Engineer: An arginine on one of the target's strands sits beside a proline and a leucine, putting positive charge next to a greasy patch. The target is a YCII-related domain-containing protein from the Terrabacteria group.

Its sequence is: MQFDRFTITLLVLRPDAPELDEAAADALQDAHMAHLADLHEAGHLLAAGPLLGDPDRRFRGLSILNVDPERARALKEDDPAVRAGLYTIEAYPWIVPGGAMAFSPARFPRSMADARSVSSTDGREE

The starting minibinder is: SEELKNFVILVSYKIKTKKGKYVSEPETFYPAAENLEEAESIAEFIKNELEKEGAVKIKISVKELN

The predicted pose of the binder on its target:
């Protein structure tokens, strides 16, 4: 039996995380999105998204990466949200049966404005 | 076709911190779905979960990626 190896990273809210005003939060979100897009384009990041349902709202994001945990942590340390003091990183190996996971090759938007742009075709009727 | 498509869901909301102040939270989700209707169902699930966490003034945008 073959196994696939990934790394799960978690963004964990720091107790001393700064409280950002709306403009600063939006700017940091754009920078964070660009960083995720860079990692995805490089072939390291396979999936990412916010976590929901944590009653303490401490575990805020999960990513799946195609590198070992030490490398994944190093890559995530460059995340603007981590560098701004919002989050710390936890990284864990994740081992699954070979071929059990499929990840979309679609590009990651690099900003909220990029994400709001009409996809290449069907926004034309409005 | 049963081919999955890729979407981006942008969410913004206000939520009360442990210090009692409301802050603005932007979040971005990257679901795969068969069509826009399924992606909008995922967005509704996200909204419901955020409401359970105490989020207010929730705004959601769903767009297909090319």
């Amino acid at each position: 039996m073959q196994f696939d190896r990934f790394t799960i990273t978690l963004l964990v809210l720091r107790p001393d995380a700064p409280e950002l005003d709306e403009a600063a939060a939006d700017a940091l979100q754009d920078a964070h999105m660009a960083h995720l897009a860079d990692l995805h384009e490089a072939g390291h990041l396979l999936a990412a998204g916010p976590l929901l349902g944590d009653p303490d709202r401490r575990f805020r994001g999960l990513s799946i990466l195609n590198v070992d945990p030490e490398r994944a942590r190093a890559l995530k340390e460059d995340d603007p949200a981590v560098r701004a003091g919002l989050y710390t990183i936890e990284a864990y190996p994740w081992i699954v049966p070979g071929g059990a996971m499929a990840f979309s090759p679609a590009r990651f938007p690099r900003s909220m404005a990029d994400a709001r742009s009409v996809s290449s075709t069907d926004g034309r009727e409005e | 076709s049963e081919e999955l498509k890729n979407f981006v869901i942008l969410v913004s909301y206000k939520i009360k911190t442990k210090k009692g102040k409301y802050v603005s939270e932007p979040e971005t989700f990257y679901p795969a779905a068969e069509n826009l209707e399924e992606a909008e169902s995922i967005a509704e699930f996200i909204k419901n979960e955020l409401e359970k966490e105490g989020a207010v003034k929730i705004k959601i945008s769903v767009k297909e990626l090319n």

Analyst: That arginine is the target's Arg60. Every structure and binding outcome here is computed, not measured. Mutations are always in the binder, and each variant is compared with the reference, the best design so far.

Engineer: Loop residue Leu65 rests on target Pro109. Before I order Leu65Ile, does it hurt binding?

Analyst: Yes, predicted binding suffers. Isoleucine still reaches Pro109, but binder Tyr13 loses its hydrogen bond to target Arg60. Branching nearer the backbone may nudge the fit.

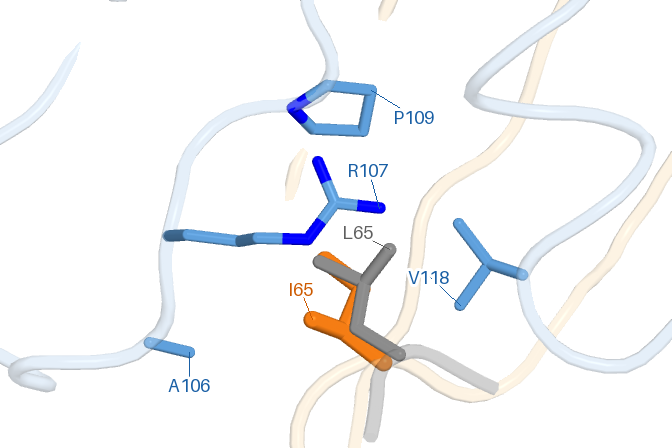
Leu65Ile near target Pro109, with the old side chain gray, the new one orange and target residues blue. Dashes in these pictures mark polar contacts in a single prediction; the text goes by what most predictions agree on, which may be fewer bonds.

Engineer: Glu53, in the helix, forms a salt bridge with target Arg57 and hydrogen-bonds to the target's Gly53 backbone. I only have budget for improvements. Does Glu53Leu qualify?

Analyst: It doesn't; predicted binding drops sharply. No reliable bound arrangement emerges, probably because leucine can make neither polar interaction.

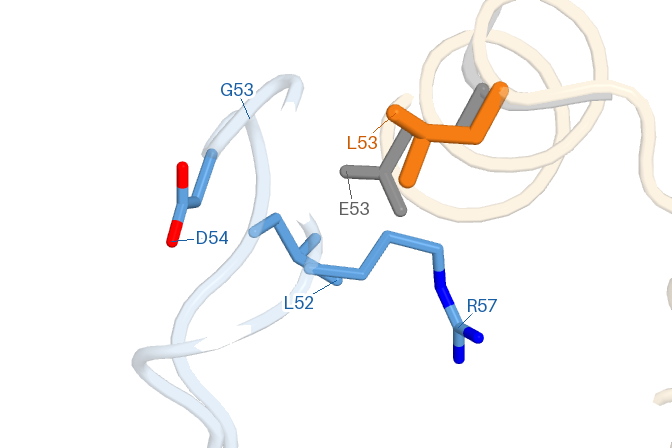
Glu53Leu with target Gly53 and Arg57.

Engineer: Glu27, on the second strand, lies against target Pro50 and pairs with Arg60. Does Glu27Tyr improve on the reference?

Analyst: No, predicted binding declines steeply, and the binder's placement becomes uncertain. A bulky neutral ring is presumably a poor substitute for the charge facing Arg60.

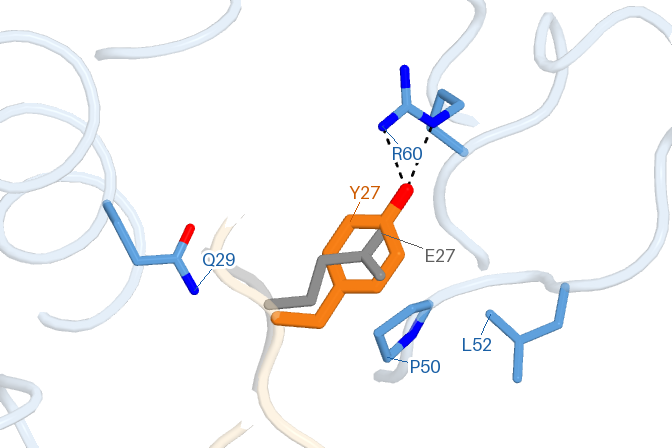
Glu27Tyr with target Pro50 and Arg60.

Engineer: Leu10, on the first strand, nestles against target Met112, Ala115 and Arg116. What happens to affinity with Leu10Met?

Analyst: Predicted affinity falls a long way. Methionine keeps Met112 and Ala115 but misses Arg116, and binder Glu49 leaves target Leu52. Leucine's branched shape seems to matter beyond being hydrophobic.

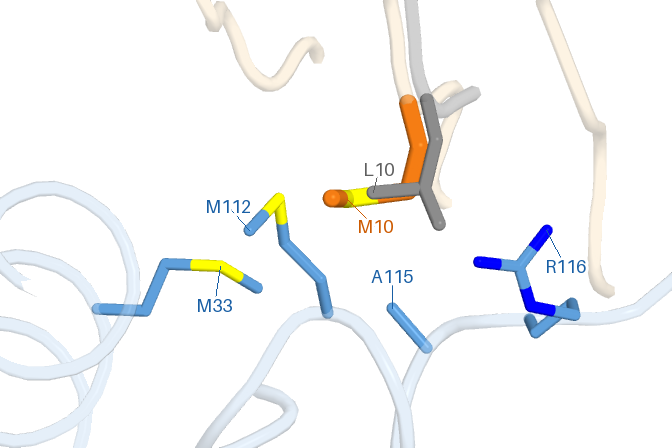
Leu10Met with target Met112, Ala115 and Arg116.

Engineer: Thr17 touches and hydrogen-bonds to target Glu19, while Glu27 and Glu53 pair with the target's arginines. How would Thr17Ser+Glu27Gly+Glu53Gln fare?

Analyst: Likely far worse than the reference. Ser17 keeps its hydrogen bond, Gly27 only grazes target Gln29, and Gln53 hydrogen-bonds to target Arg57 and the Asp54 backbone. Binder Glu25 picks up Arg57, but Tyr13 loses both arginines. Removing the acids is a plausible cause, though the mutations can't be separated.

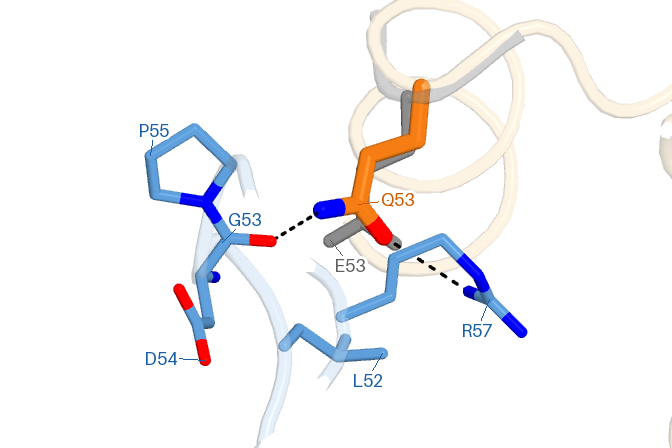
Glu53Gln with target Asp54 and Arg57.

Engineer: Glu64, on the third strand, just brushes target Ser119. What happens to binding if we go with Glu64Gln?

Analyst: It improves in the prediction, so this becomes the reference. Glutamine only skims target Val118 and Ser119, and those contacts don't explain the gain.

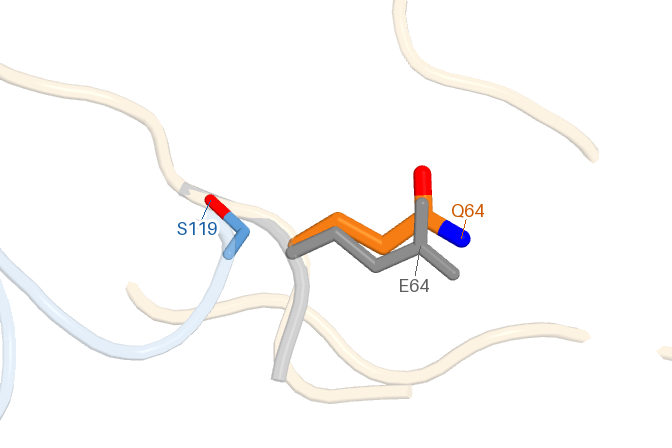
Glu64Gln with target Ser119.

Engineer: Leu50, in the helix, leans on target Leu52. Before I order Leu50Ser, does it hurt binding?

Analyst: No, it is predicted to help, and it joins Glu64Gln in the reference. Serine makes no lasting contact, and binder Ile46 also leaves Leu52. However, binder Lys21 now meets target Glu19, and Ser24 forms a backbone-to-backbone hydrogen bond with target Leu20. The smaller residue may let the binder settle toward that loop.

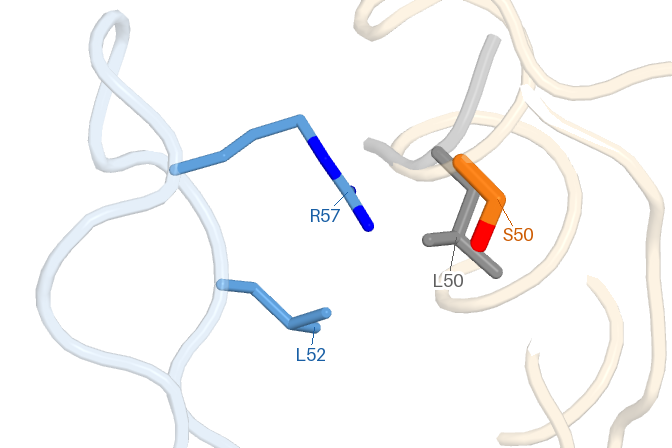
Leu50Ser with target Leu52 and Arg57.

Engineer: Tyr13, on the first strand, hydrogen-bonds to target Arg57 and Arg60. Does Tyr13Asp earn a place in the budget?

Analyst: It doesn't; predicted binding goes far down. Aspartate holds no steady contact, and binder Ser24 loses its backbone bond. The charge suits arginine, but the side chain is probably too short to reach.

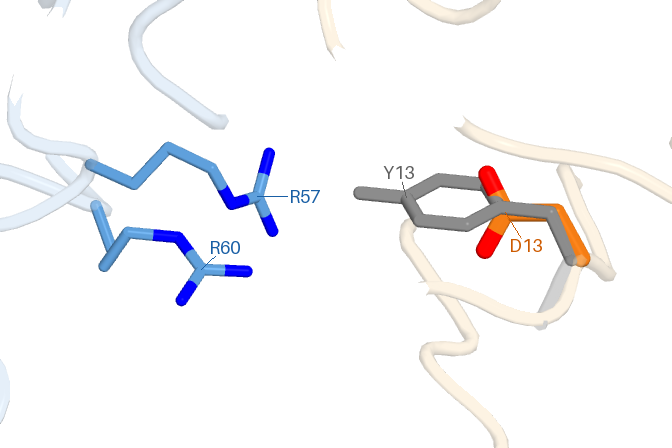
Tyr13Asp with target Arg57 and Arg60.

Engineer: Lys63, on the third strand, hydrogen-bonds to the target's Asp114 backbone and touches Ala115 and Ser117, though it sits near the like charge of Arg107. Does Lys63His improve on the reference?

Analyst: No, predicted binding declines sharply. Histidine contacts Ala115 and Arg116 but drops the Asp114 bond. Binder Tyr13 loses target Arg57, and Ser24 loses target Leu20. Lysine's reach may be steadying this particular arrangement.

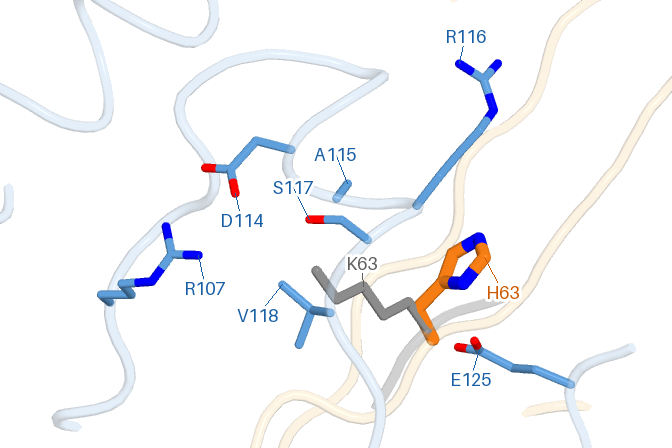
Lys63His with target Arg107, Asp114, Ala115 and Arg116.

Engineer: Leu10 and Lys63 both touch target Ala115, and Glu53 pairs with target Arg57. What happens to affinity with Leu10Val+Glu53Asp+Lys63Ser?

Analyst: Predicted affinity falls heavily, with no trustworthy complex. Each side chain gets shorter and may fail to reach its partners, but none can be singled out.

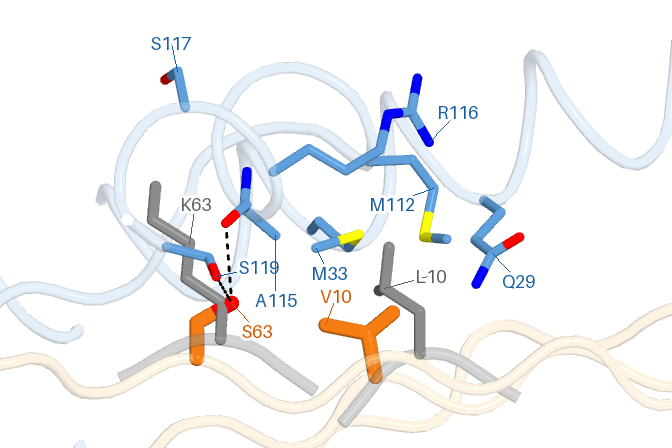
Lys63Ser and Leu10Val with target Met112, Ala115 and Arg116.

Engineer: Along the second strand, Glu27 pairs with target Arg60, Thr28 hydrogen-bonds to target Gln29, and Phe29 covers target Pro50 and Leu52. How would Glu27Gln+Thr28Leu+Phe29Leu fare?

Analyst: Likely much worse than the reference, and the binder finds no convincing position. A charge, a hydroxyl and an aromatic ring disappear together, so any of them could be responsible.

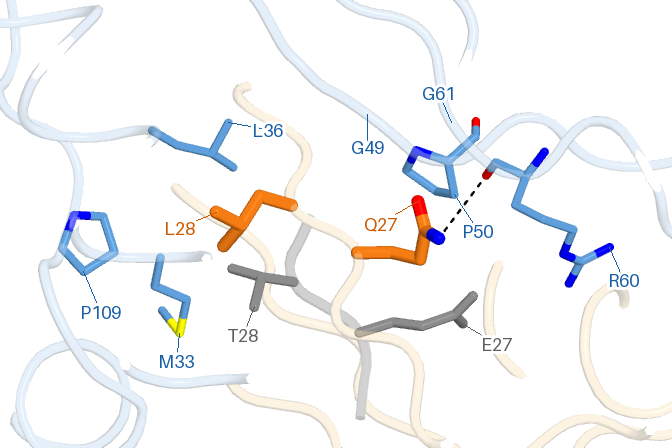
Thr28Leu and Glu27Gln with target Met33, Pro50 and Arg60.

Engineer: Ser24, on that same strand, touches target Glu22 and has the backbone bond to target Leu20. What if we go with Ser24Ala?

Analyst: Predicted binding gets much weaker. Alanine still touches Glu22, but the Leu20 bond is gone. That bond doesn't use the side chain, so serine may help indirectly by shaping the local backbone.

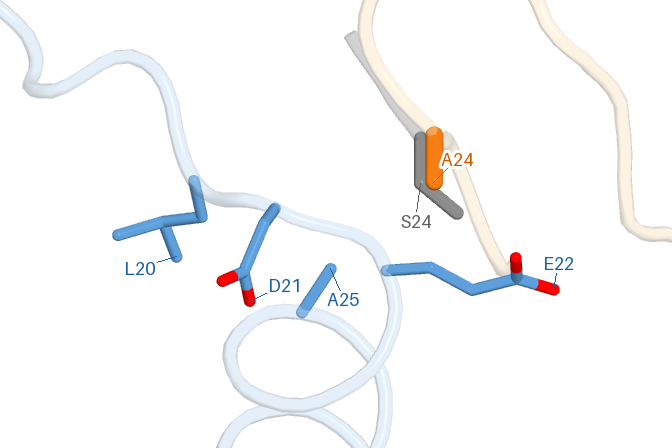
Ser24Ala with target Leu20 and Glu22.

Engineer: Leu10 sits against target Met112, Phe45 in the helix grazes target Leu52, and Leu65 rests on target Pro109. Before I order Leu10Tyr+Phe45Tyr+Leu65Met, does it hurt binding?

Analyst: Yes, predicted binding suffers badly, and no dependable bound structure appears. Tyrosine might crowd position 10, but this combination can't establish that.

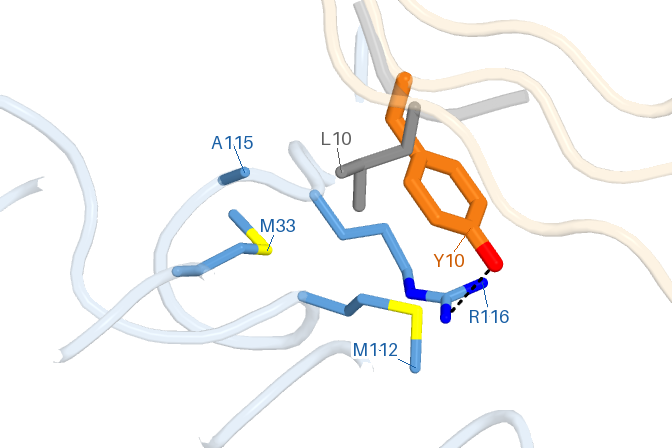
Leu10Tyr with target Met33, Met112, Ala115 and Arg116.

Engineer: Take Leu65, against target Pro109, by itself. Does Leu65Tyr qualify as an improvement?

Analyst: It doesn't; predicted binding goes down steeply. Tyrosine hydrogen-bonds to target Arg107 and Asp114 and touches Pro109, Ala115 and Val118. Yet binder Val8 loses Pro109, and Ser24 loses its backbone bond. The ring seems to win local contacts at the expense of the wider fit.

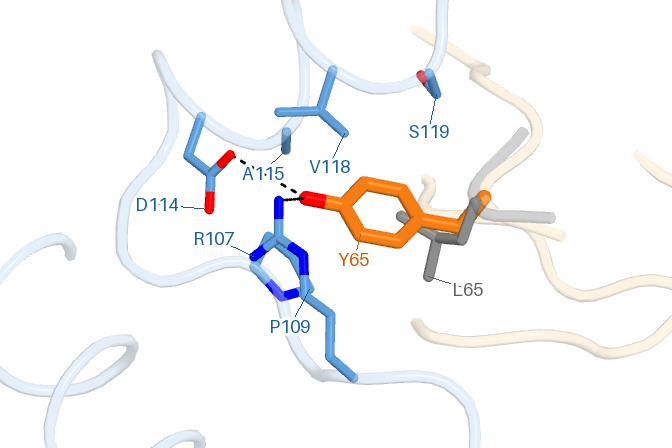
Leu65Tyr with target Arg107, Pro109, Asp114 and Val118.

Engineer: Back to Ser24, beside target Leu20 and Glu22. Does Ser24Phe improve on the reference?

Analyst: No, predicted binding declines greatly. Phenylalanine touches Glu22 but loses the Leu20 bond, as alanine does. Binder Lys14 also loses its salt bridge to Glu22, and Lys21 leaves target Glu19. With small and large nonpolar replacements both costly, serine's hydroxyl may be what counts.

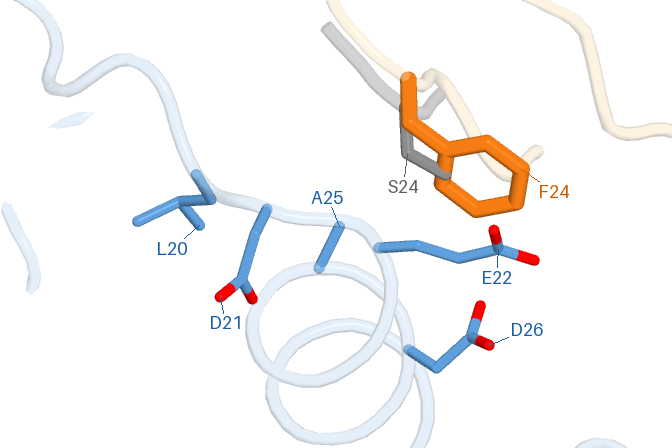
Ser24Phe with target Leu20, Asp21 and Glu22.

Engineer: Val8, on the first strand, touches target Pro109 and Ala115, Lys21 meets target Glu19, and Lys63 bonds to target Asp114. What happens to affinity with Val8Ala+Lys21Arg+Lys63His?

Analyst: Predicted affinity falls sharply, and the binder shifts position. Arg21 forms a salt bridge with Glu19, but Ala8 keeps only Pro109, and His63 gives up Asp114. The bonds from binder Tyr13 to Arg57, Lys14 to Glu22 and Ser24 to Leu20 also vanish. Lys63His is costly alone in this reference, so it may account for much of this.

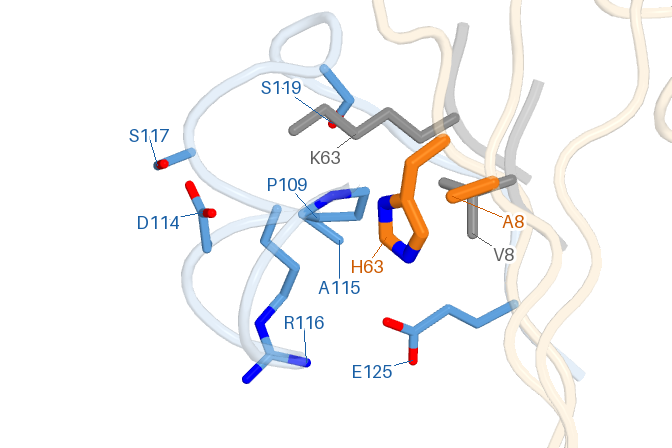
Lys63His and Val8Ala with target Pro109, Asp114, Ala115 and Arg116.

Engineer: On the second strand, Tyr22 has no stable target contact and Pro26 touches target Ala25 and Gln29. On the third, Ser61 grazes target Arg116. How would Tyr22Phe+Pro26Arg+Ser61Glu fare?

Analyst: Likely better than the reference, so all three carry forward. Phe22 stays off the interface. Arg26 keeps proline's contacts and adds a salt bridge to target Asp26, while Glu61 forms one with Arg116. Binder Lys21 also pairs with target Glu19, though Glu25 lets go of target Arg57. Complementary charges plausibly explain the gain, but no single mutation can take the credit.

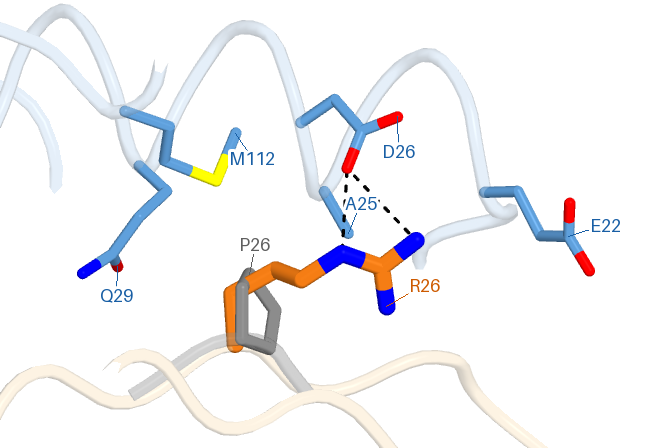
Pro26Arg with target Ala25, Asp26 and Gln29.

Engineer: In this reference, Lys63 just lies against target Arg116. What happens to binding if we go with Lys63His here?

Analyst: Predicted binding is roughly unchanged, so lysine stays. Histidine touches Ala115 and Arg116, and binder Tyr30 gains target Ala48. Lysine no longer has an Asp114 bond to lose, which may be why the same mutation is now tolerated.

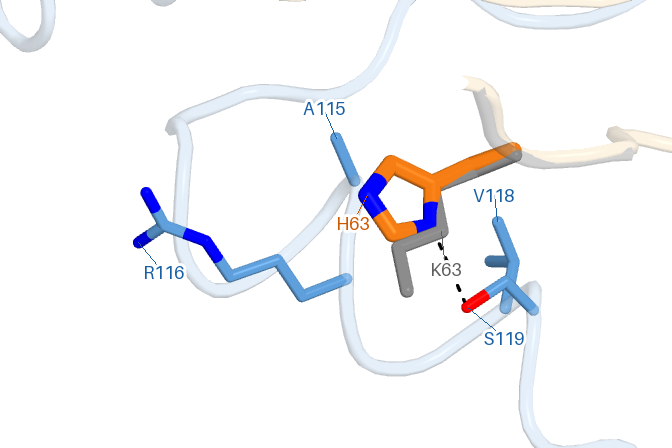
Lys63His with target Ala115 and Arg116.

Engineer: Which design comes out best?

Analyst: The one carrying Tyr22Phe+Pro26Arg+Leu50Ser+Ser61Glu+Glu64Gln. It is predicted to bind far better than the start, with a confidently modelled interface.

Its sequence is: SEELKNFVILVSYKIKTKKGKFVSERETFYPAAENLEEAESIAEFIKNESEKEGAVKIKIEVKQLN

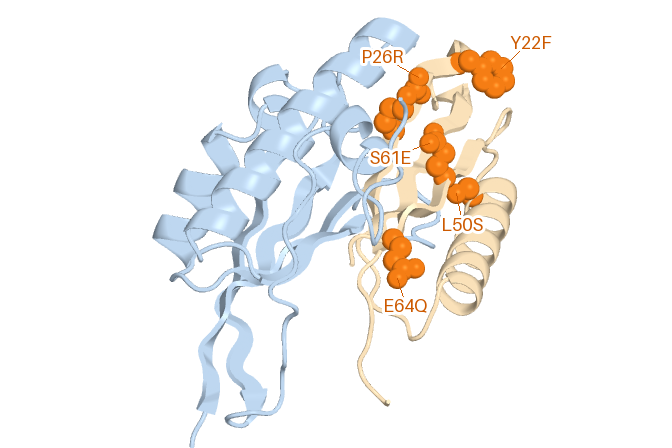
The final complex, with the target pale blue, the binder pale orange and side chains that differ from the start as orange spheres.

Engineer: So what does this target want from a binder?

Analyst: The predictions favor acids at binder positions 27 and 53, facing target Arg60 and Arg57, with Tyr13 long enough to hydrogen-bond to both. They favor leucine at 10, against target Met112, Ala115 and Arg116, and at 65, against target Pro109. Serine suits position 24, where the backbone bonds to target Leu20. Phe29 covers target Pro50 and Leu52, though it is never changed alone.

Around that core, they favor serine at 50, glutamine at 64 and, as part of a joint change, Arg26 and Glu61 opposite target Asp26 and Arg116. They argue against removing the central acids, shortening Tyr13, reshaping either leucine or making position 24 nonpolar. Extra local contacts can come with weaker predicted binding, and what position 63 tolerates depends on the rest of the design.